Designing a nanobody against an integron-associated effector binding protein

The target is an integron-associated effector binding protein domain-containing protein from Bacillota, possibly one domain of it: MQTIIIVLDPGELVNPDLDLRYCVPDRIAELTNDSIRDNGYDYIDTEEHKPGPLMGIWLETEDAGENWPAVLNILQMEKFRGNDLSKSAKIYISDHEADDIENCVLVYPQ

The starting nanobody is: QVQLQESGGGLVQAGGSLRLSCAASGSINDGVLAGWYRQAPGKQREFVAISFDGYTDYAGSVKGRFTISRDNAKNTVYLQMNSLEPEDTAVYYCNVDVGRRDYWGQGTQVTVSA

The predicted pose of the binder on its target:
């Protein structure tokens, strides 16, 4: 399985609702008929990001390079808890199971 | 496992103030995200405030009126609510994320009368 990670910065959101950890991956799985599935969440704490951590939403799929544009399209077409997530989200991918963004490639924004 | 218990809700006149408390049964200090949410009857739960270390943020409808804070020694999160309006009427819930485990309190009712 390959990895797609949506990274959100709560400070860039109009509504930094932590329910995004659940409603975002759930909606993506629904719209893609489980071809892109929820693989949990975690907080990304970097020395460069202050104050506060980034929130990472992990997704799993068979081909991240093929499927990540569908994730972006969903973020562009729908609001989540009142947020347009496409305005500030970053998307990372890997061709393997990856536990952190350091082993991934940033694909959005390009 | 963390248990959360909110308190401090009640009936208050518009323009009044309340302070909500959320007591945790375990440590909530180390890199824990804490937040307050509210739900009025027939509506979706909405975000009110979050806190993480020195970071805080608020829903636009409560900015300037509400303040989230914590007392790490008491494992307690607070919401100071000033200049209350009838539209603030809701059940208020605290939420914490500890070690990537999401915990919610049972809620405390806040009712603001005109």
């Amino acid at each position: 399985m390959q990895t797609i990670i949506i990274v959100l910065d709560p400070g860039e959101l109009v509504n930094p609702d932590l329910d995004l950890r659940y409603c975002v991956p759930d909606r993506i799985a629904e719209l893609t008929n489980d071809s892109i599935r929820d693989n949990g969440y975690d907080y990304i704490d970097t020395e460069e990001h202050k104050p506060g951590p980034l929130m990472g939403i992990w997704l799993e799929t068979e081909d991240a390079g093929e499927n990540w544009p569908a994730v972006l399209n969903i973020l562009q077409m729908e609001k989540f808890r009142g947020n347009d997530l496409s305005k500030s989200a970053k998307i990372y991918i890997s061709d393997h199971e990856a536990d952190d963004i350091e082993n991934c490639v940033l694909v959005y924004p390009q | 496992q963390v248990q959360l218990q909110e308190s401090g809700g009640g009936l208050v006149q518009a323009g009044g103030s309340l302070r909500l408390s959320c007591a945790a049964s375990g440590s909530i200090n180390d890199g824990v995200l804490a937040g307050w949410y509210r739900q009025a009857p027939g509506k979706q739960r909405e975000f009110v405030a979050i806190s993480f270390d020195g970071y805080t943020d608020y829903a636009g409808s409560v900015k300037g009126r509400f303040t989230i804070s914590r007392d790490n020694a008491k494992n307690t999160v607070y919401l100071q609510m000033n200049s209350l309006e009838p539209e603030d009427t809701a059940v208020y819930y605290c939420n914490v994320d500890v070690g990537r485990r999401d915990y919610w309190g049972q809620g405390t009712q806040v009712t603001v009368s005109a």

The site on the target combines helical residues (Pro10, Gly11, Leu18, Asp19, Arg21, Tyr22), a strand (Tyr41, Asp42, Tyr43) and loops (Asn15 to Asp17, Asp45, Pro51 to Pro53). The nanobody initially meets it with all three CDRs and with framework residues Tyr37, Arg45 and Phe47. Numbering is sequential along each chain, with no antibody scheme applied.

All structures and binding outcomes here are computed, and none has been measured. Each step mutates the nanobody and is compared with the reference, the best design up to that point.

The first step is Asp97Tyr in CDR3, and predicted affinity increases. The aspartate formed a salt bridge with target Arg21 and hydrogen bonds to target Tyr41 and Tyr43. Tyrosine gives these up, but still lies against both rings and adds a hydrogen bond to target Asp42, while nanobody Asp102 picks up one to Tyr41. A larger aromatic surface beside the target's tyrosines may compensate for the lost charge pair. Tyr97 enters the reference.

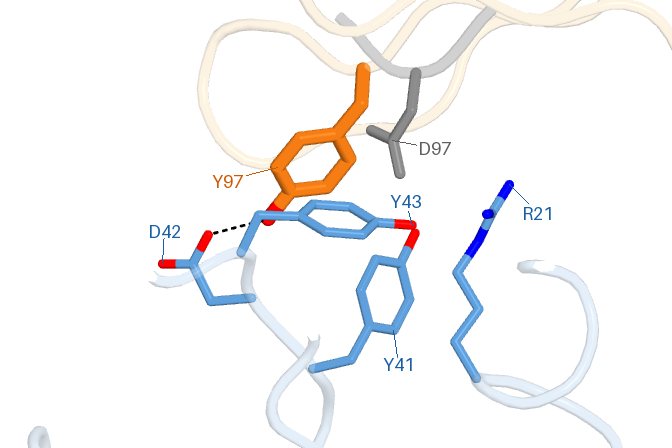
Asp97Tyr beside target Arg21, Tyr41, Asp42 and Tyr43, with the old side chain gray, the new one orange and target residues blue. In every panel, a dashed line is a polar contact in that particular model; the text follows the consensus of the predictions, so the two can differ.

With Phe52Leu in CDR2, computed binding goes down sharply. The phenylalanine rested against target Asp45, Gly52 and Pro53, and the variant cannot be placed reliably on the target. Leucine may fill this space less well in the present setting, though there are no dependable new contacts to confirm that. The reference keeps Phe52.

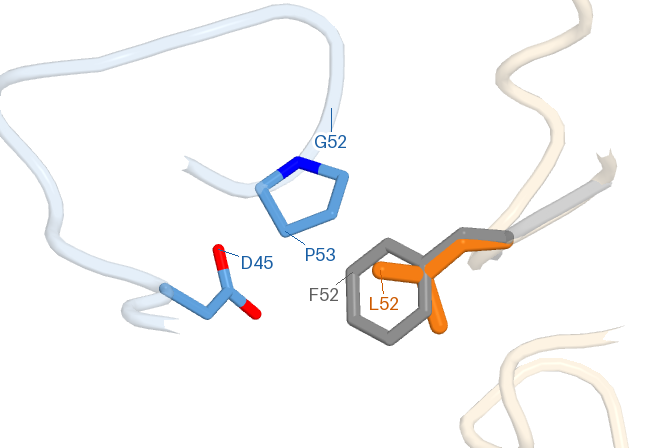
Phe52Leu near target Asp45, Gly52 and Pro53, with the variant laid onto the earlier design's pose.

The next step combines Phe52Leu, Tyr97Asp and Arg100Leu, and the design is expected to be a much stronger binder. Leu52 now touches target Tyr43 and Pro53, and Asp97 recovers its hydrogen bonds to Tyr41 and Tyr43. In CDR3, Arg100 had a salt bridge with target Asp42. Leu100 instead lies along Tyr41, Asp42 and Tyr43, and its backbone hydrogen bonds to Tyr41. Nanobody Val32 also reaches Tyr43, and Tyr37 bonds to target Asp17.

Nonpolar side chains gathering around Tyr43 offer a plausible explanation, but no single mutation can take the credit. Since Phe52Leu fared badly alone, its value evidently depends on what occupies positions 97 and 100. All three mutations are carried forward.

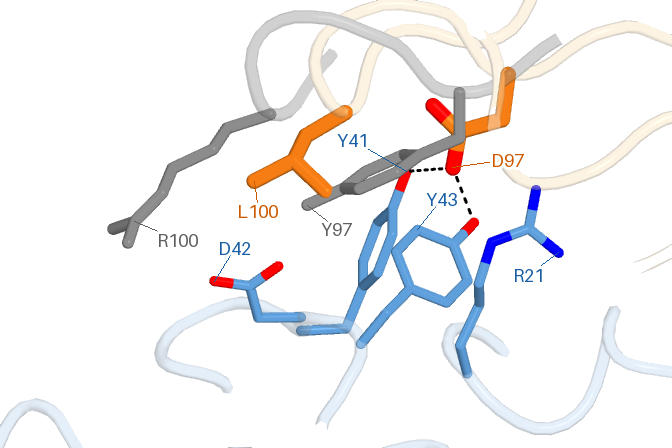
Tyr97Asp and Arg100Leu with target Arg21, Tyr41, Asp42 and Tyr43.

Gly31Ala in CDR1 together with Tyr55Phe in CDR2 ranks higher. Position 31 has no lasting target contact as either residue. Phe55 loses the tyrosine's hydrogen bonds to the backbone of target Pro10 and Gly11, yet stays against those residues and Pro51. Nearby, nanobody Leu52 reaches Pro10, and nanobody Asp53 forms a backbone-to-backbone hydrogen bond with target Gly52. The hydroxyl thus looks dispensable on this proline-rich surface, although alanine could also help by stiffening CDR1. Both mutations join the reference.

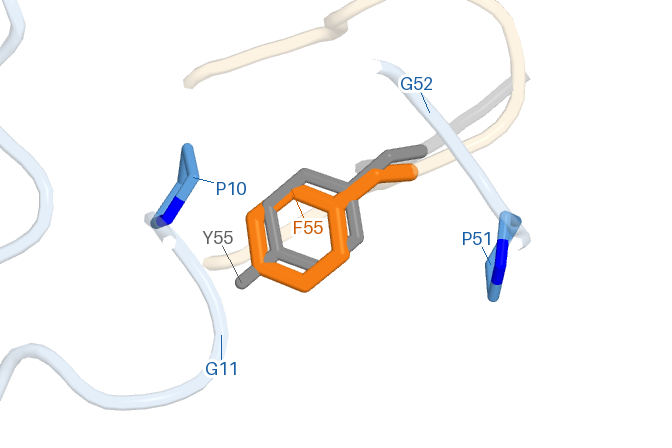
Tyr55Phe with target Pro10, Gly11, Pro51 and Gly52.

When Leu100Met and Asp102Leu are made in CDR3, predicted affinity decreases steeply. No trustworthy complex emerges. In the reference, Leu100 covers the target strand, while Asp102 pairs with target Arg21 and touches Tyr22. Leucine cannot make that salt bridge, and methionine is more flexible than the leucine it replaces, so either mutation could be responsible. Neither is kept.

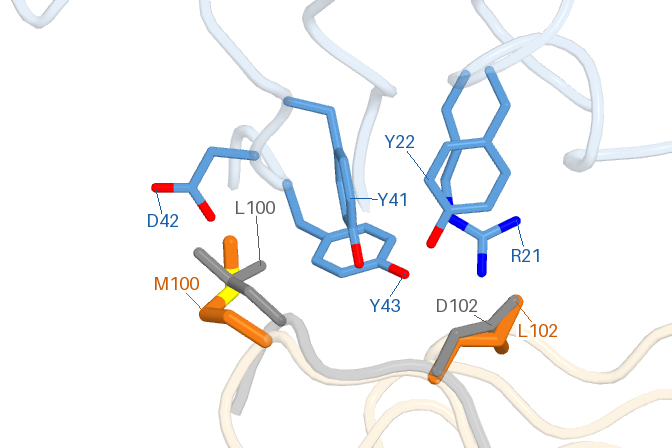
Leu100Met and Asp102Leu near target Arg21, Tyr22 and Tyr41 to Tyr43, with the variant laid onto the earlier design's pose.

Three CDR2 mutations, Ile50Tyr, Leu52Glu and Phe55Trp, give a design that ranks far lower. It binds in a different modelled pose. Ile50 sat against target Pro16 and Leu18, whereas Tyr50 only grazes Leu18. Leu52 had settled among target Pro10, Leu18, Tyr43 and Pro53, whereas Glu52 holds no consistent contact. Trp55 spreads over target Leu8, Pro10, Leu13, Pro16, Leu18 and Met55 and hydrogen bonds to the backbone of Pro53. That broad contact does not rescue the design, perhaps because a charge at 52 suits its nonpolar surroundings so poorly. The reference stands.

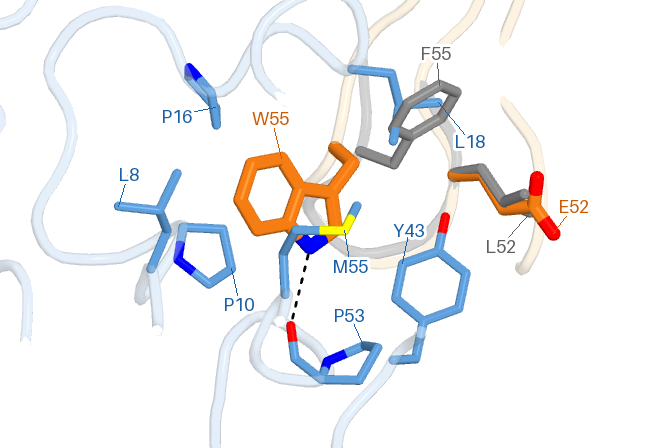
Phe55Trp and Leu52Glu with target Leu8, Pro10, Pro16, Leu18, Tyr43, Pro53 and Met55, with the old binder laid onto the new pose.

Phe55Lys, Asn95Asp and Asp102Leu together are expected to make a much weaker binder. The variant has no well-defined placement. It lacks both the ring that covered target Pro10, Gly11 and Pro51 and the Asp102 salt bridge to target Arg21. Asn95 in CDR3 only brushed Arg21, and an acid there does not make up for the other changes, whose separate effects are unknown. The set is dropped.

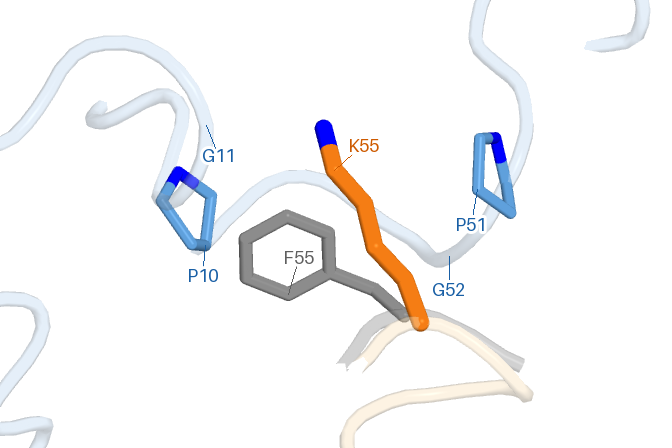
Phe55Lys near target Pro10, Gly11, Pro51 and Gly52, with the variant laid onto the earlier design's pose.

For Leu52Thr, Asp53Ser and Leu100Asp, computed binding falls a long way. Again the pose is uncertain. Serine removes a possible repulsion between nanobody Asp53 and target Asp45, but both leucines flanking target Tyr43 become smaller and more polar, and Asp100 would put a negative charge beside target Asp42. Those costs probably outweigh any relief, and none of the three is retained.

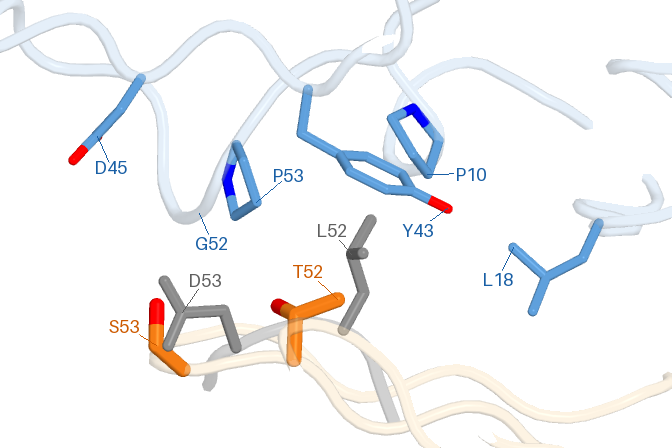
Leu52Thr and Asp53Ser with target Pro10, Leu18, Tyr43, Asp45, Gly52 and Pro53.

Val32Ile and Leu33Ala in CDR1, with Gly99Arg in CDR3, leave predicted affinity about the same. Ile32 touches target Tyr43 and Pro53 as valine did. Ala33 gives up most of the leucine's contact with target Leu18, and position 99 stays clear of the target. Small gains and losses elsewhere, including nanobody Tyr37 moving its hydrogen bond from target Asp17 to the Leu18 backbone, suggest that the interface adjusts. The reference is unchanged.

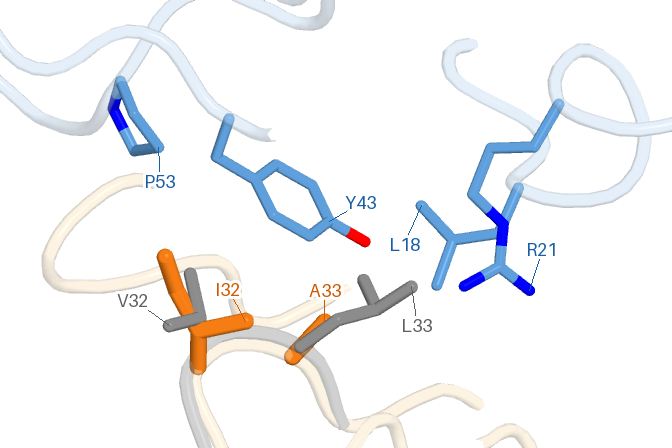
Val32Ile and Leu33Ala with target Leu18, Arg21, Tyr43 and Pro53.

Pairing Phe55Lys with Ala59Ile in CDR2 ranks much lower. Lys55 keeps contact with target Pro51 but loses Pro10 and Gly11, and the backbone bond from nanobody Asp53 to target Gly52 disappears. Ala59 only skimmed target Asn15, and Ile59 makes no persistent contact. The contacts point to the missing ring as the likelier cause, though the two mutations are not separated. Both are discarded.

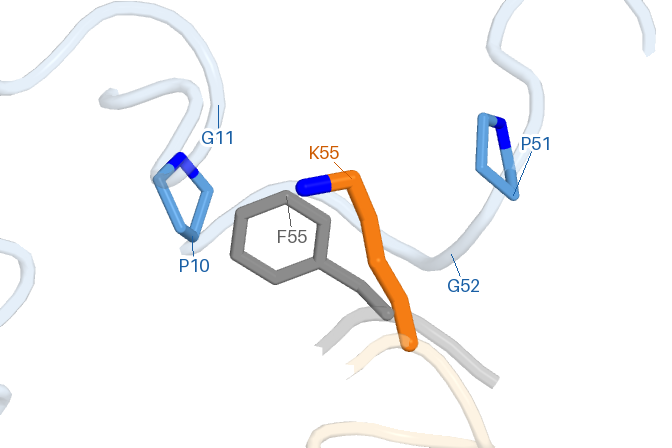
Phe55Lys with target Pro10, Gly11, Pro51 and Gly52.

Val32Ile on its own ranks about level with the reference. Either side chain rests against target Tyr43 and Pro53, so the extra carbon appears to fit without finding a new partner. Val32 stays.

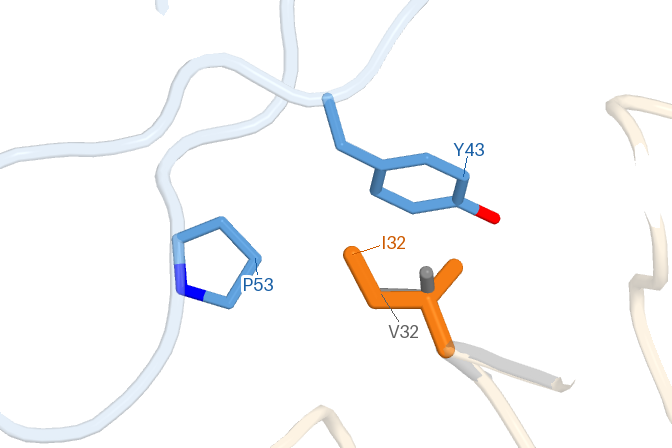
Val32Ile with target Tyr43 and Pro53.

With Leu52Lys, predicted affinity drops greatly. The variant finds no convincing position on the target. As a lone mutation, it shows how much this design depends on residue 52. Target Pro10, Leu18, Tyr43 and Pro53 enclose the leucine in a largely nonpolar setting, where a lysine would probably lose hydration without gaining a close counter-charge. Leu52 remains.

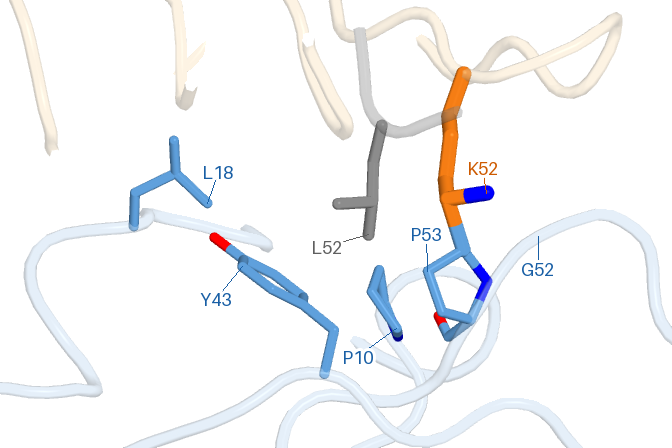
Leu52Lys with target Pro10, Leu18, Tyr43, Gly52 and Pro53.

Asp97Thr with Asp102Gly sends computed binding far down. No reliable pose is found. In the reference both aspartates form salt bridges with target Arg21, and Asp97 also hydrogen bonds to target Tyr41 and Tyr43. The earlier Tyr97 design did well without an acid at 97, but it retained Asp102. Leaving Arg21 with neither partner may be the problem here, and both aspartates are kept.

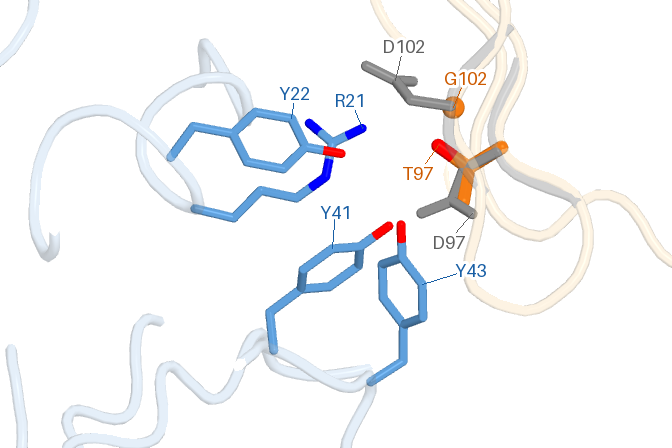
Asp97Thr and Asp102Gly near target Arg21, Tyr22, Tyr41 and Tyr43, with the variant laid onto the earlier design's pose.

The design carrying Leu52Asn and Asp97Trp is expected to be a far weaker binder. Its placement is also unresolved. Asparagine brings a polar amide into the nonpolar space beside target Tyr43, while tryptophan removes the acid that linked target Arg21, Tyr41 and Tyr43. Since tyrosine was once accepted at 97, aromatic character alone is an unlikely explanation, and the change at 52 could be enough. Neither mutation goes forward.

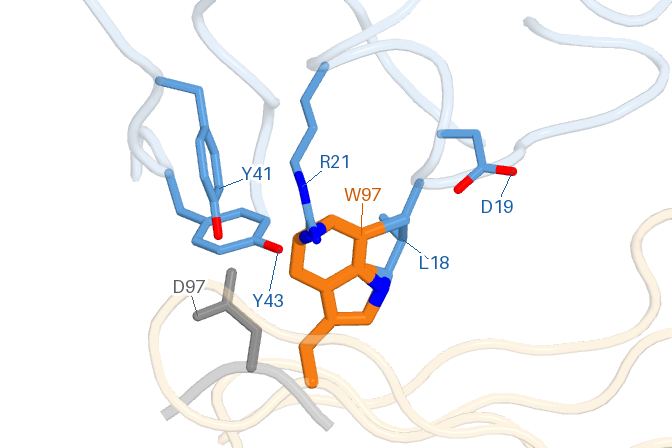
Asp97Trp with target Leu18, Asp19, Arg21, Tyr41 and Tyr43.

Phe55Thr alone ranks lower. Threonine touches target Pro51 but no longer Pro10 or Gly11, and nanobody Asp53 loses its backbone bond to target Gly52, the same pattern seen with Lys55 and Ile59. Nanobody Asp102 also moves near the like-charged target Asp19. A ring at 55 probably spans the prolines and steadies CDR2 in a way that a short side chain cannot. Phe55 is retained.

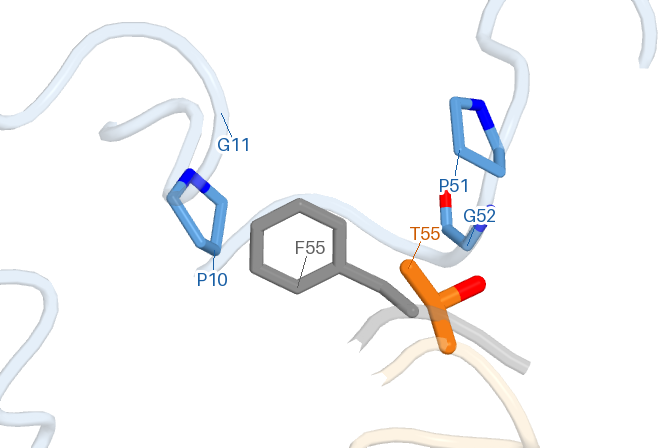
Phe55Thr with target Pro10, Gly11, Pro51 and Gly52.

With Arg101Tyr in CDR3, predicted affinity decreases. Both residues make only glancing contact with target Tyr41, so the contacts do not explain the loss. The reference keeps Arg101.

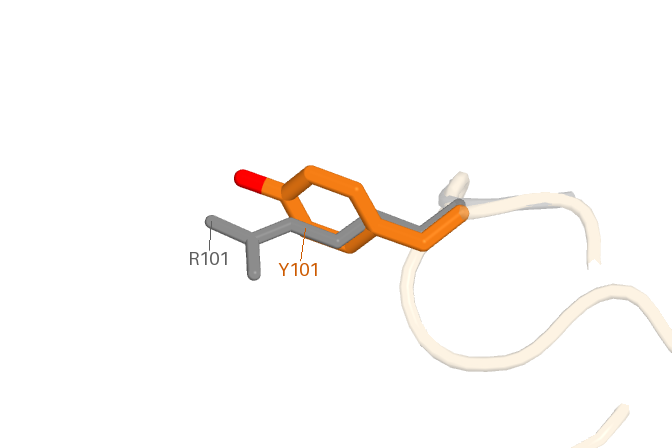
Arg101Tyr, with no target residue close enough to be drawn.

The best design overall is the reference established by Gly31Ala and Tyr55Phe, which also carries Phe52Leu and Arg100Leu. It ranks far higher than the start, and its interface is predicted with confidence. Its sequence is: QVQLQESGGGLVQAGGSLRLSCAASGSINDAVLAGWYRQAPGKQREFVAISLDGFTDYAGSVKGRFTISRDNAKNTVYLQMNSLEPEDTAVYYCNVDVGLRDYWGQGTQVTVSA

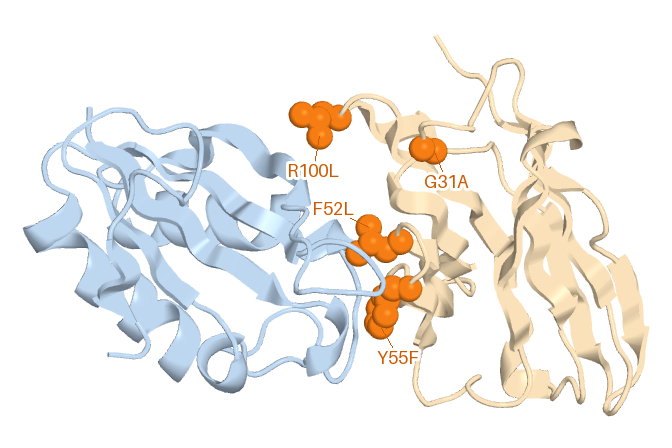
The whole final complex, with the target pale blue, the nanobody pale orange and side chains that differ from the start as orange spheres.

The predictions favor a binder that covers the target's nonpolar surface and supplies acidic partners for its Arg21. In CDR2, that means a hydrophobic residue at 52 among target Pro10, Leu18, Tyr43 and Pro53, and a phenyl ring at 55 across target Pro10, Gly11 and Pro51. In CDR3, it means Leu100 along the target strand, with Asp97 and Asp102 facing Arg21. Leu52 is favored in the company of Asp97 and Leu100, so these are best kept as a set. Valine or isoleucine serves at 32. Nanobody Tyr37, Arg45, Phe47, Ile50 and Asp57 cover target Pro16 to Asp19, though none was tested alone.

The predictions disfavor polar or charged residues at 52, threonine or lysine at 55, and tyrosine at 101. Every design lacking Asp102 also ranked far lower. Of these warnings, only those against Lys52, Thr55 and Tyr101 rest on single mutations, and the rest are inferred from combinations.